Side-chain swaps in a nanobody against SdhE

The surface covered by this nanobody was a mostly helical patch on the FAD assembly factor SdhE from Phyllobacteriaceae. It took in the last helix of the chain shown, parts of two other helices and a few loop residues, and it mixed nonpolar side chains with charged ones. Every structure and binding outcome here came from computation, with nothing measured.

The target sequence: MQDNRATPMDDTNRRKQLIYRANHRGIKEMDIILGGFAERHVMGLDAESLDRFEAIMAEADRDLLSWFTGELPLPGHIDGPLFEAILADTLAARG

The starting nanobody: QVQLVESGGGLVQAGGSLRLSCAASGASISNILMTWFRQAPGKEREFVAAVLPGGVSTTYLPSVKGRFTISRDNAKNTVYLQMSSLKPEDTAVYYCGGLDISRSGFGDIFDYWGQGTQVTVSS

Backbone model:
């Protein structure tokens, strides 16, 4: 079995790929929210937070938008603290 | 055209409490994302709290979470910021802001701003 231990370059490439994915969503609002957060913070997130961010990005864009706008309540399986942090970051960048 | 007017600021000793109000007029805020920002002299404006249109979902600046509570009363067309365990670093002018996400989205600047209310926390 090959050693799959992440190297510094592999970690950096993963973060760049996450920023790319966050900026290439199916709807513009998700690019703004997720892309903006990723550009400002993904390089600085610890590994646990990075994994949690990737999990949020795995949700459908329509669902994410409905939660960010308050149209629907945030479901219990979503990491609430990180979701709130992403919303706060988005609002702060617009303020 | 929504107009926002903040009130409830003042001088309070550290450890004290204040309740800020943001009265809206000209249109209902029930579908508006409402926020509080603050600005201390010589510093950039800082996000403090937001409450989504449904009134249940909220988010806070980490340094105030657990001490400040944002809420809304749509019947009175008013948003509140209950501040407790106040610290000298909370000293700032507090501004109420509103964003009509359905019209402006998250890509635009805030649609509405108040003129601010001064909060001074003495040690």
């Amino acid at each position: 079995m090959q050693d799959n231990r992440a190297t510094p370059m592999d970690d950096t490439n993963r973060r760049k790929q996450l920023i790319y994915r966050a900026n290439h969503r199916g709807i513009k609002e998700m690019d703004i929210i997720l892309g903006g957060f990723a550009e400002r913070h993904v390089m600085g997130l610890d590994a646990e937070s990075l994994d949690r961010f990737e999990a949020i990005m795995a949700e459908a864009d329509r669902d994410l938008l409905s939660w960010f706008t308050g149209e629907l309540p945030l479901p219990g399986h979503i990491d609430g603290p990180l979701f709130e942090a992403i919303l706060a970051d988005t609002l702060a960048a617009r303020g | 055209q929504v107009q926002l007017v903040e009130s409830g600021g003042g001088l309070v000793q550290a450890g004290g409490s204040l309740r800020l109000s943001c009265a809206a007029s000209g249109a209902s805020i029930s579908n508006i994302l409402m926020t509080w920002f603050r600005q201390a002299p010589g510093k950039e404006r800082e996000f403090v709290a937001a409450v989504l249109p449904g009134g249940v979902s909220t988010t806070y600046l980490p340094s105030v979470k657990g001490r400040f509570t944002i809420s809304r009363d749509n019947a009175k067309n008013t948003v509140y910021l209950q501040m407790s365990s106040l610290k000298p670093e909370d000293t700032a002018v507090y501004y109420c802001g509103g964003l009509d996400i359905s019209r402006s989205g998250f890509g635009d600047i805030f649609d509405y701003w108040g003129q601010g209310t001064q909060v001074t926390v003495s040690s």

In the starting model, the binder's Leu33, Phe47, Phe106 and Phe110 gathered around target Leu91. Binder Thr59 and Lys65 made polar contacts with target Glu84, while binder Leu52 and Ile101 rested against target Thr69. A script chose the swaps, and each trial was compared with the parent, meaning the best design up to that point.

In the first trial, predicted binding worsened with L33Q. In the parent, this CDR1 leucine lay against target Leu91, one hydrocarbon side chain against another. With glutamine there, the binder could not be placed reliably on the target. A polar amide was probably a poor partner for that leucine, and the swap was dropped.

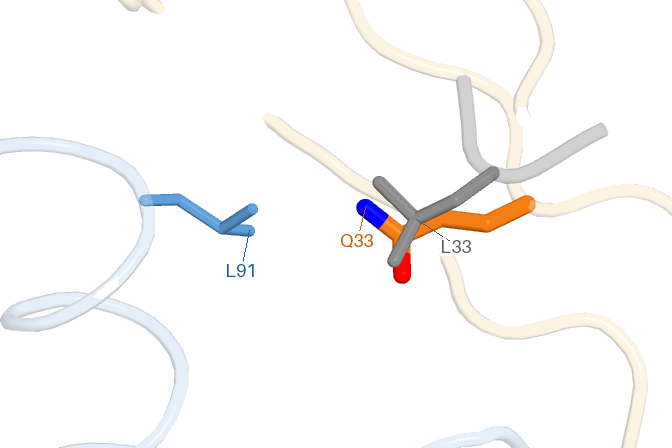
The L33Q swap beside target Leu91, with the old side chain in gray, the new one in orange and the target's residues in blue. Each close-up shows one of several predicted models, with close polar atoms joined by dashes; the description keeps to bonds found in a majority of the models.

Under D108G, the modelled affinity moved upward. The CDR3 aspartate had made no lasting contact, and the glycine only grazed target Arg94. Nearby, however, the backbone of binder Phe106 gained a hydrogen bond to target Glu29. Glycine can adopt backbone angles that other residues find costly, so it may have let the loop settle more comfortably. This variant became the parent.

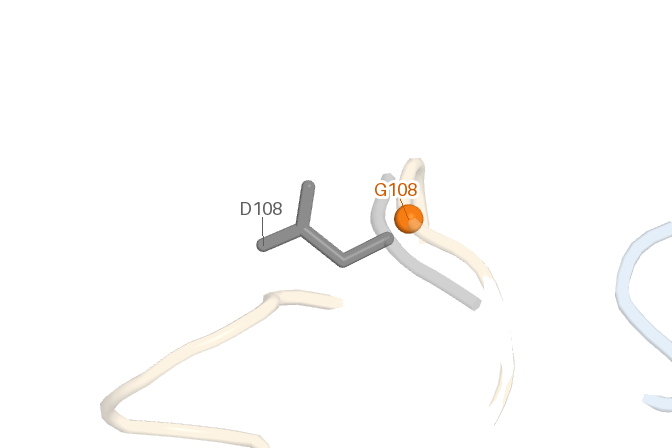
The D108G swap, with no target residue near enough to be drawn.

The next trial, I101N, amounted to a predicted setback. In CDR3, Ile101 had leaned on target Thr69. Asparagine kept that contact and added hydrogen bonds to the threonine, including its backbone, while binder Pro53 came against target Gly70. But binder Phe106 lost its backbone hydrogen bonds to target Glu29 and Arg94. The local gains apparently did not cover the cost further along the loop, and isoleucine stayed.

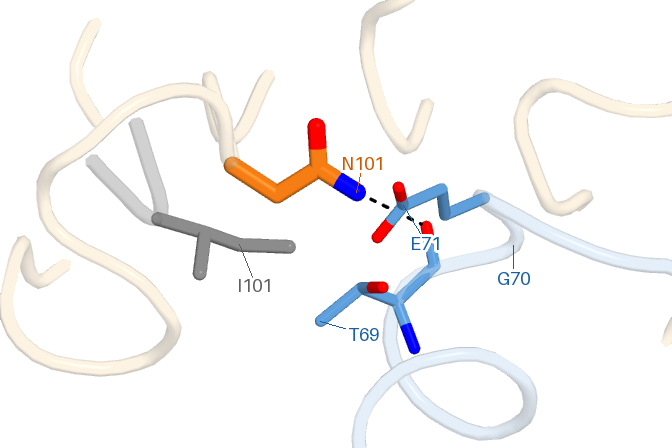
The I101N swap with target Thr69, Gly70 and Glu71.

Placed together in the parent, L52Q and F106Y seemed highly unfavorable to computed binding. Leu52 in CDR2 had touched target Leu87, and Phe106 in CDR3 had nestled among target Ile33, Phe68, Leu87, Thr90 and Leu91. The variant gave no dependable model of the complex. Both swaps brought polar groups to largely nonpolar surroundings, a plausible cause, though the trial could not divide the blame. Neither was kept.

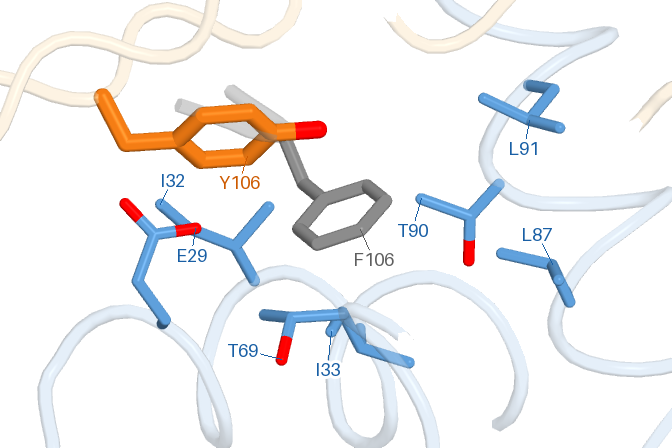
The F106Y swap, overlaid on the parent's pose, among target residues including Ile33, Leu87, Thr90 and Leu91.

Introducing T59D was predicted to lower binding sharply. This CDR2 threonine had hydrogen-bonded to the backbone of target Glu84 and fitted against that residue, Leu87 and Ala88. With aspartate, the binder's position became uncertain. Aspartate lacks threonine's hydroxyl and methyl groups, and it would bring a negative charge close to a glutamate. Any of these could have mattered, and threonine remained.

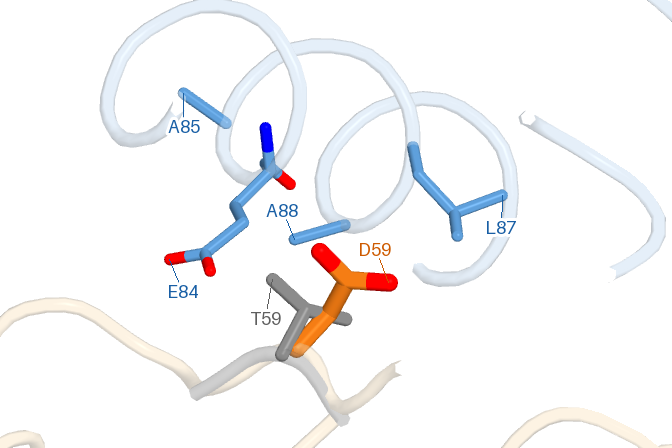
The T59D swap with target Glu84, Ala85, Leu87 and Ala88.

L33Q then came up again, now in the parent carrying Gly108, and predicted binding worsened greatly. Binder Leu33 had still been in contact with target Leu91, and glutamine again left no trustworthy bound arrangement. A loss in both backgrounds strengthened the inference that this position needed a nonpolar side chain.

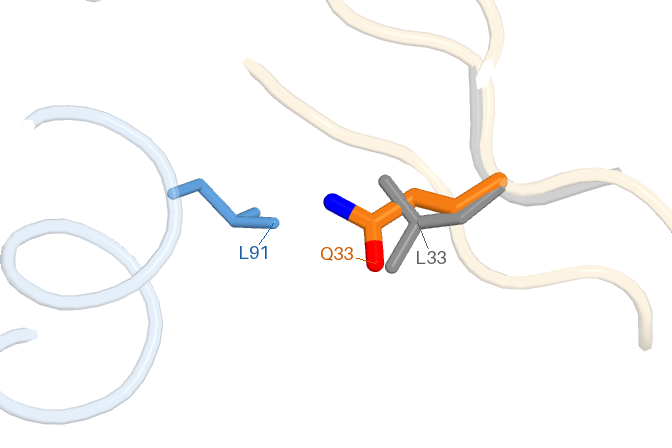
The L33Q swap, overlaid on the parent's pose, beside target Leu91.

Under G108S, the expected affinity moved far downward. Binder Gly108 had only brushed target Arg94, yet the serine variant could not be positioned with any certainty. So slight a contact did not explain so large a loss. Since glycine outranked both aspartate and neutral serine, its advantage probably lay in backbone freedom or small size, beyond the mere removal of a charge. Glycine stayed.

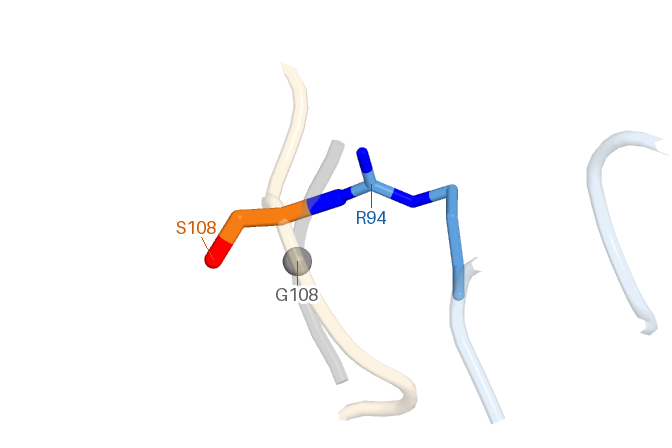
The G108S swap beside target Arg94.

For F110W, the computed verdict was a setback. Phe110 in CDR3 had covered target Leu91, Arg94 and Gly95. Tryptophan still reached Leu91 and Arg94 but lost Gly95. Its larger ring system may have fitted the end of the helix less neatly, which suggested that being aromatic was not sufficient here. The parent kept phenylalanine.

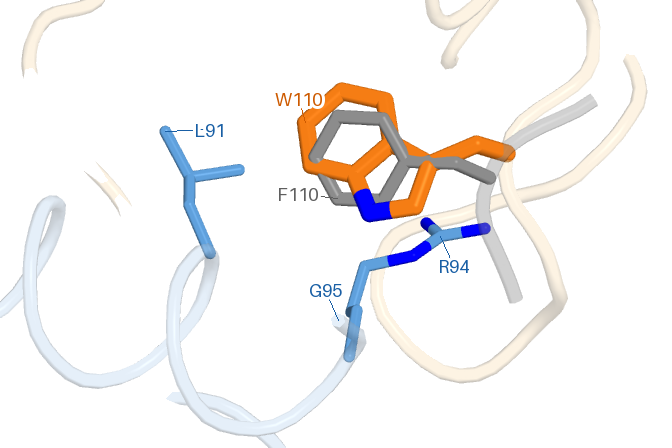
The F110W swap with target Leu91, Arg94 and Gly95.

F106H appeared strongly unfavorable to predicted binding. The binder's phenylalanine had occupied the nonpolar patch around target Ile33, Phe68 and Leu87, with its backbone bonded to target Glu29 and Arg94. Histidine yielded no convincing complex and was discarded. Its smaller, more polar ring probably covered that patch poorly. Unlike the earlier tyrosine trial, this one isolated the position.

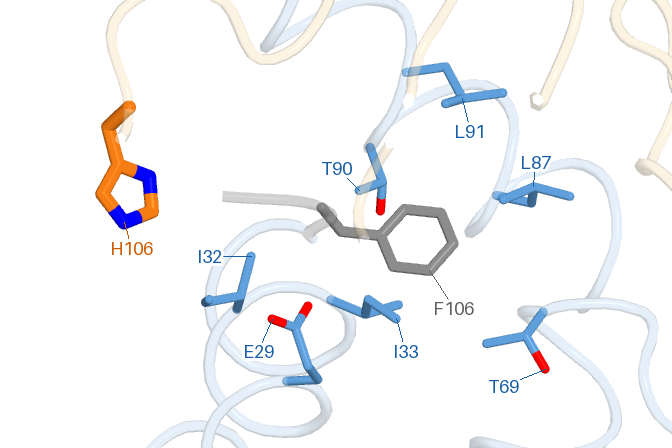
The F106H swap, overlaid on the parent's pose, among target residues including Ile33, Leu87, Thr90 and Leu91.

Introducing G105S and G107L together lowered modelled binding. Both CDR3 glycines had made only glancing contact. Ser105 now pressed against target Glu29, while Leu107 met target Lys28 and Ile32 and formed a backbone hydrogen bond to Arg94. Between them, though, binder Phe106 lost its bond to target Glu29 and its contacts with Thr90 and Leu91. Either new side chain might have shifted the phenylalanine, and the pair was set aside.

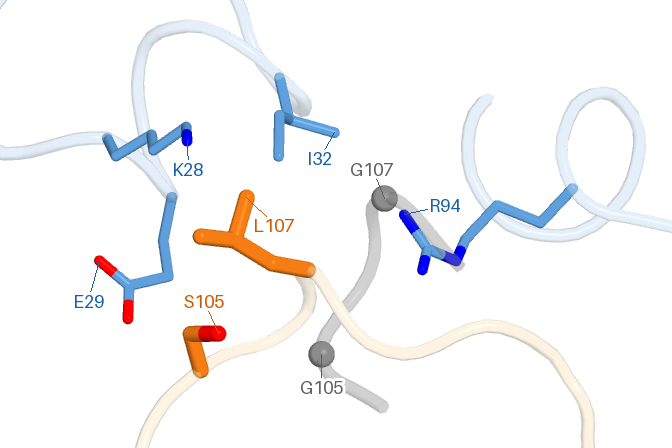
The G105S and G107L swaps with target Lys28, Glu29, Ile32 and Arg94.

Predicted binding improved greatly with L33I. The old and new CDR1 residues both lay against target Leu91, so the contacts alone did not explain the gain. Isoleucine keeps the nonpolar character that glutamine lacked but branches closer to the backbone, which may have given a snugger fit. This variant became the parent.

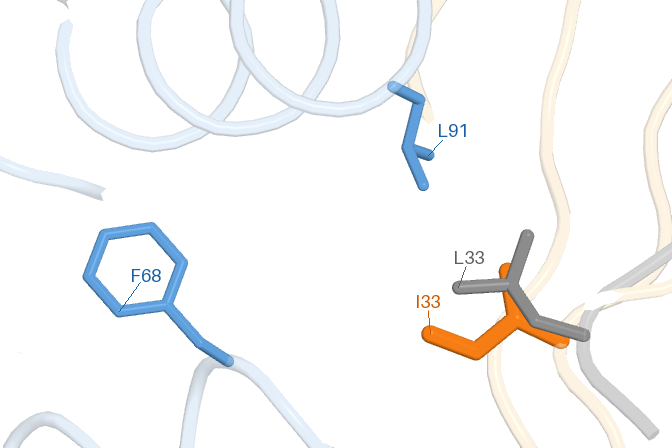
The L33I swap with target Phe68 and Leu91.

Under A50L with F110V, the computed affinity fell steeply. Ala50 in CDR2 had just reached target Leu91, and binder Phe110 had spanned target Leu91, Arg94 and Gly95. No reliable placement emerged for the variant. Leucine may have crowded the interface, or valine may have left a gap, but neither was tried alone. Both were dropped.

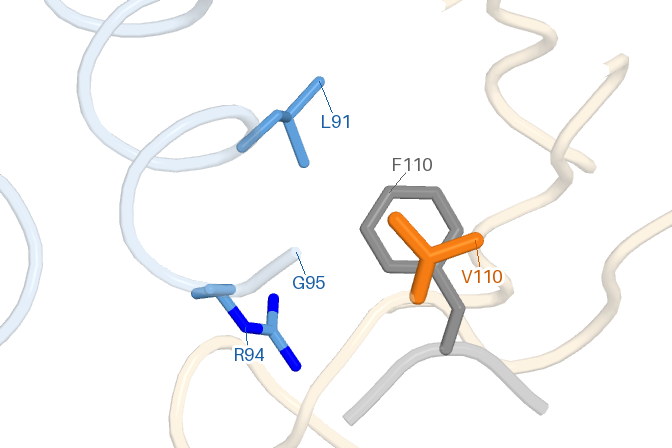
The F110V swap with target Leu91, Arg94 and Gly95.

I109G came out as a predicted improvement. This CDR3 position only skimmed target Arg94 before and after, and binder Phe106 actually lost its contact with target Leu87. The contacts therefore offered no explanation, although another glycine might have eased strain in the loop. The swap was carried forward.

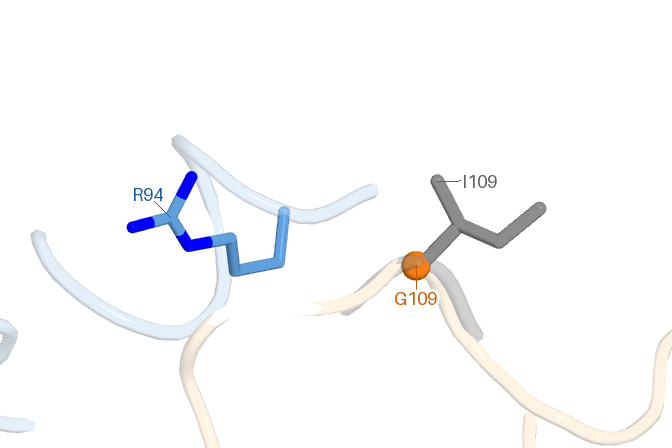
The I109G swap beside target Arg94.

In that new parent, L99F seemed unfavorable to modelled binding. Leu99 in CDR3 had scarcely reached target Leu91, whereas phenylalanine made fuller contact with both Leu91 and Arg94. Meanwhile, binder Phe106 lost touch with target Leu91. The added ring may have competed for space that was already well used, and leucine was retained.

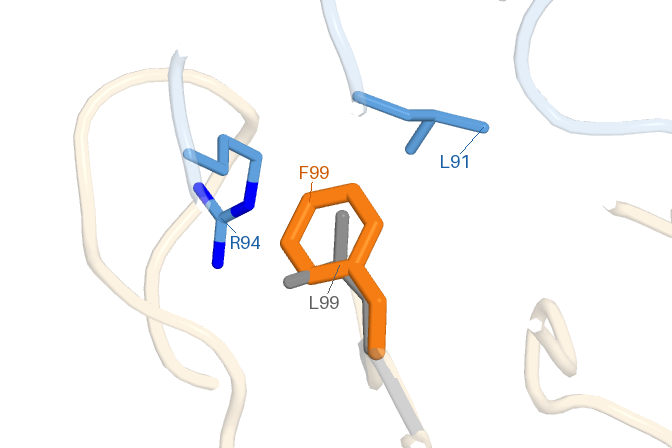
The L99F swap with target Leu91 and Arg94.

Introducing V56S left predicted binding about where it was. The CDR2 valine had no persistent partner. Serine met target Pro73, and binder Leu52 gained contact with target Phe68, but these additions apparently counted for little. The parent was unchanged.

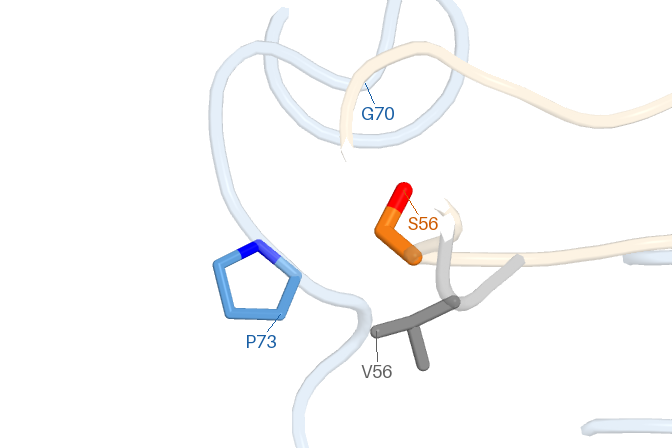
The V56S swap with target Gly70 and Pro73.

With S57T and G107H together, computed binding improved. In CDR2, Ser57 had lacked a stable contact, while threonine lightly touched target Leu74, Phe83 and Leu87. In CDR3, where Gly107 had only grazed the surface, histidine lay against target Lys28 and Glu29 and hydrogen-bonded to the glutamate. The backbones of binder His107 and Gly108 also bonded to target Arg94.

In exchange, binder Phe106 gave up its bond to target Glu29 and its contact with Leu91, and binder Trp113 parted from target Gly95. A polar ring plausibly suited this charged edge, but neither swap could be credited alone. Both entered the parent.

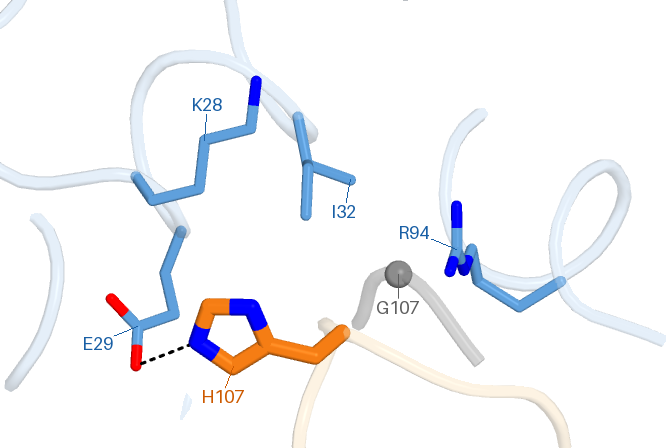
The G107H swap with target Lys28, Glu29, Ile32 and Arg94.

Under V56G, the expected affinity hardly moved. Neither valine nor glycine held a contact with the target. Together with the serine result, this suggested that the CDR2 position was tolerant, and valine stayed.

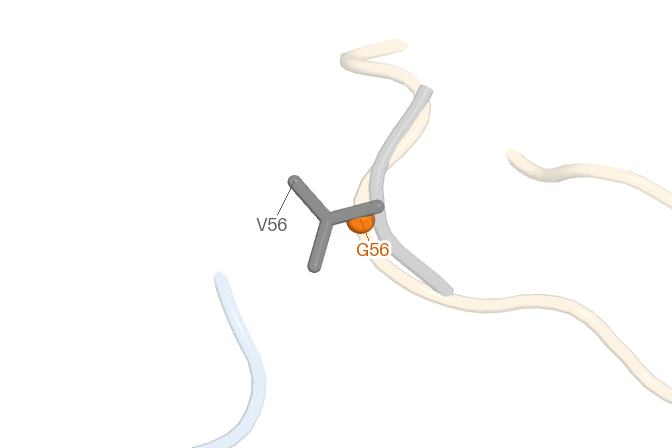
The V56G swap, with no target residue near enough to be drawn.

The best design overall was thus the one carrying L33I, S57T, G107H, D108G and I109G. It ranked far above the start in predicted binding, and its interface was modelled with confidence.

Its sequence: QVQLVESGGGLVQAGGSLRLSCAASGASISNIIMTWFRQAPGKEREFVAAVLPGGVTTTYLPSVKGRFTISRDNAKNTVYLQMSSLKPEDTAVYYCGGLDISRSGFHGGFDYWGQGTQVTVSS

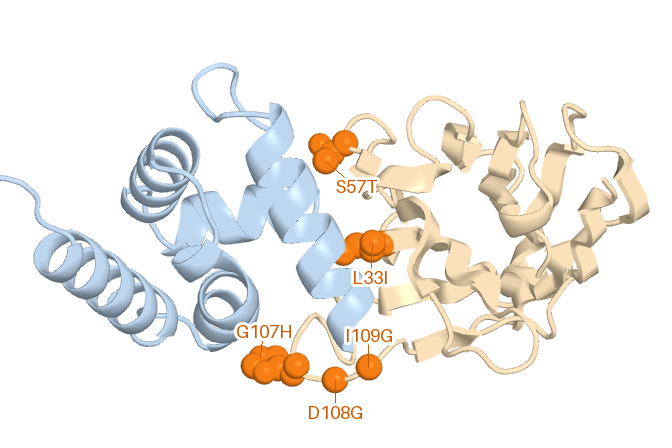
The whole final complex, with the target in pale blue, the binder in pale orange and the side chains that differ from the start as orange spheres.

What the predictions favored at this target was, first, a closely fitted nonpolar center. Around target Leu91 sat binder Ile33, Phe110 and the framework residue Phe47. Isoleucine was the best residue tried at 33, and phenylalanine the best at 110. Phenylalanine was also preferred at binder position 106, where it finished against target Ile33, Phe68 and Thr90. Binder Leu52 extended the nonpolar contact to target Phe68 and Leu87, and Ile101 covered target Thr69.

Around that center, the favored design placed its polar contacts at the edges. On one side, binder Thr59 bonded to the backbone of target Glu84, and binder Lys65 formed a salt bridge with its side chain, although the framework contacts were never varied. On the other side, binder His107, which arrived with Thr57, engaged target Glu29, while the CDR3 backbone held target Arg94. Glycine was preferred at binder positions 108 and 109, and position 56 made little difference.

The predictions argued against polar replacements at binder positions 33, 101 and 106, an acidic residue at 59, larger side chains at 99 and 110, and even a small side chain at 108. They also argued against judging a swap by its own new contacts, since several variants gained contacts locally, lost others around binder Phe106, and ranked lower overall.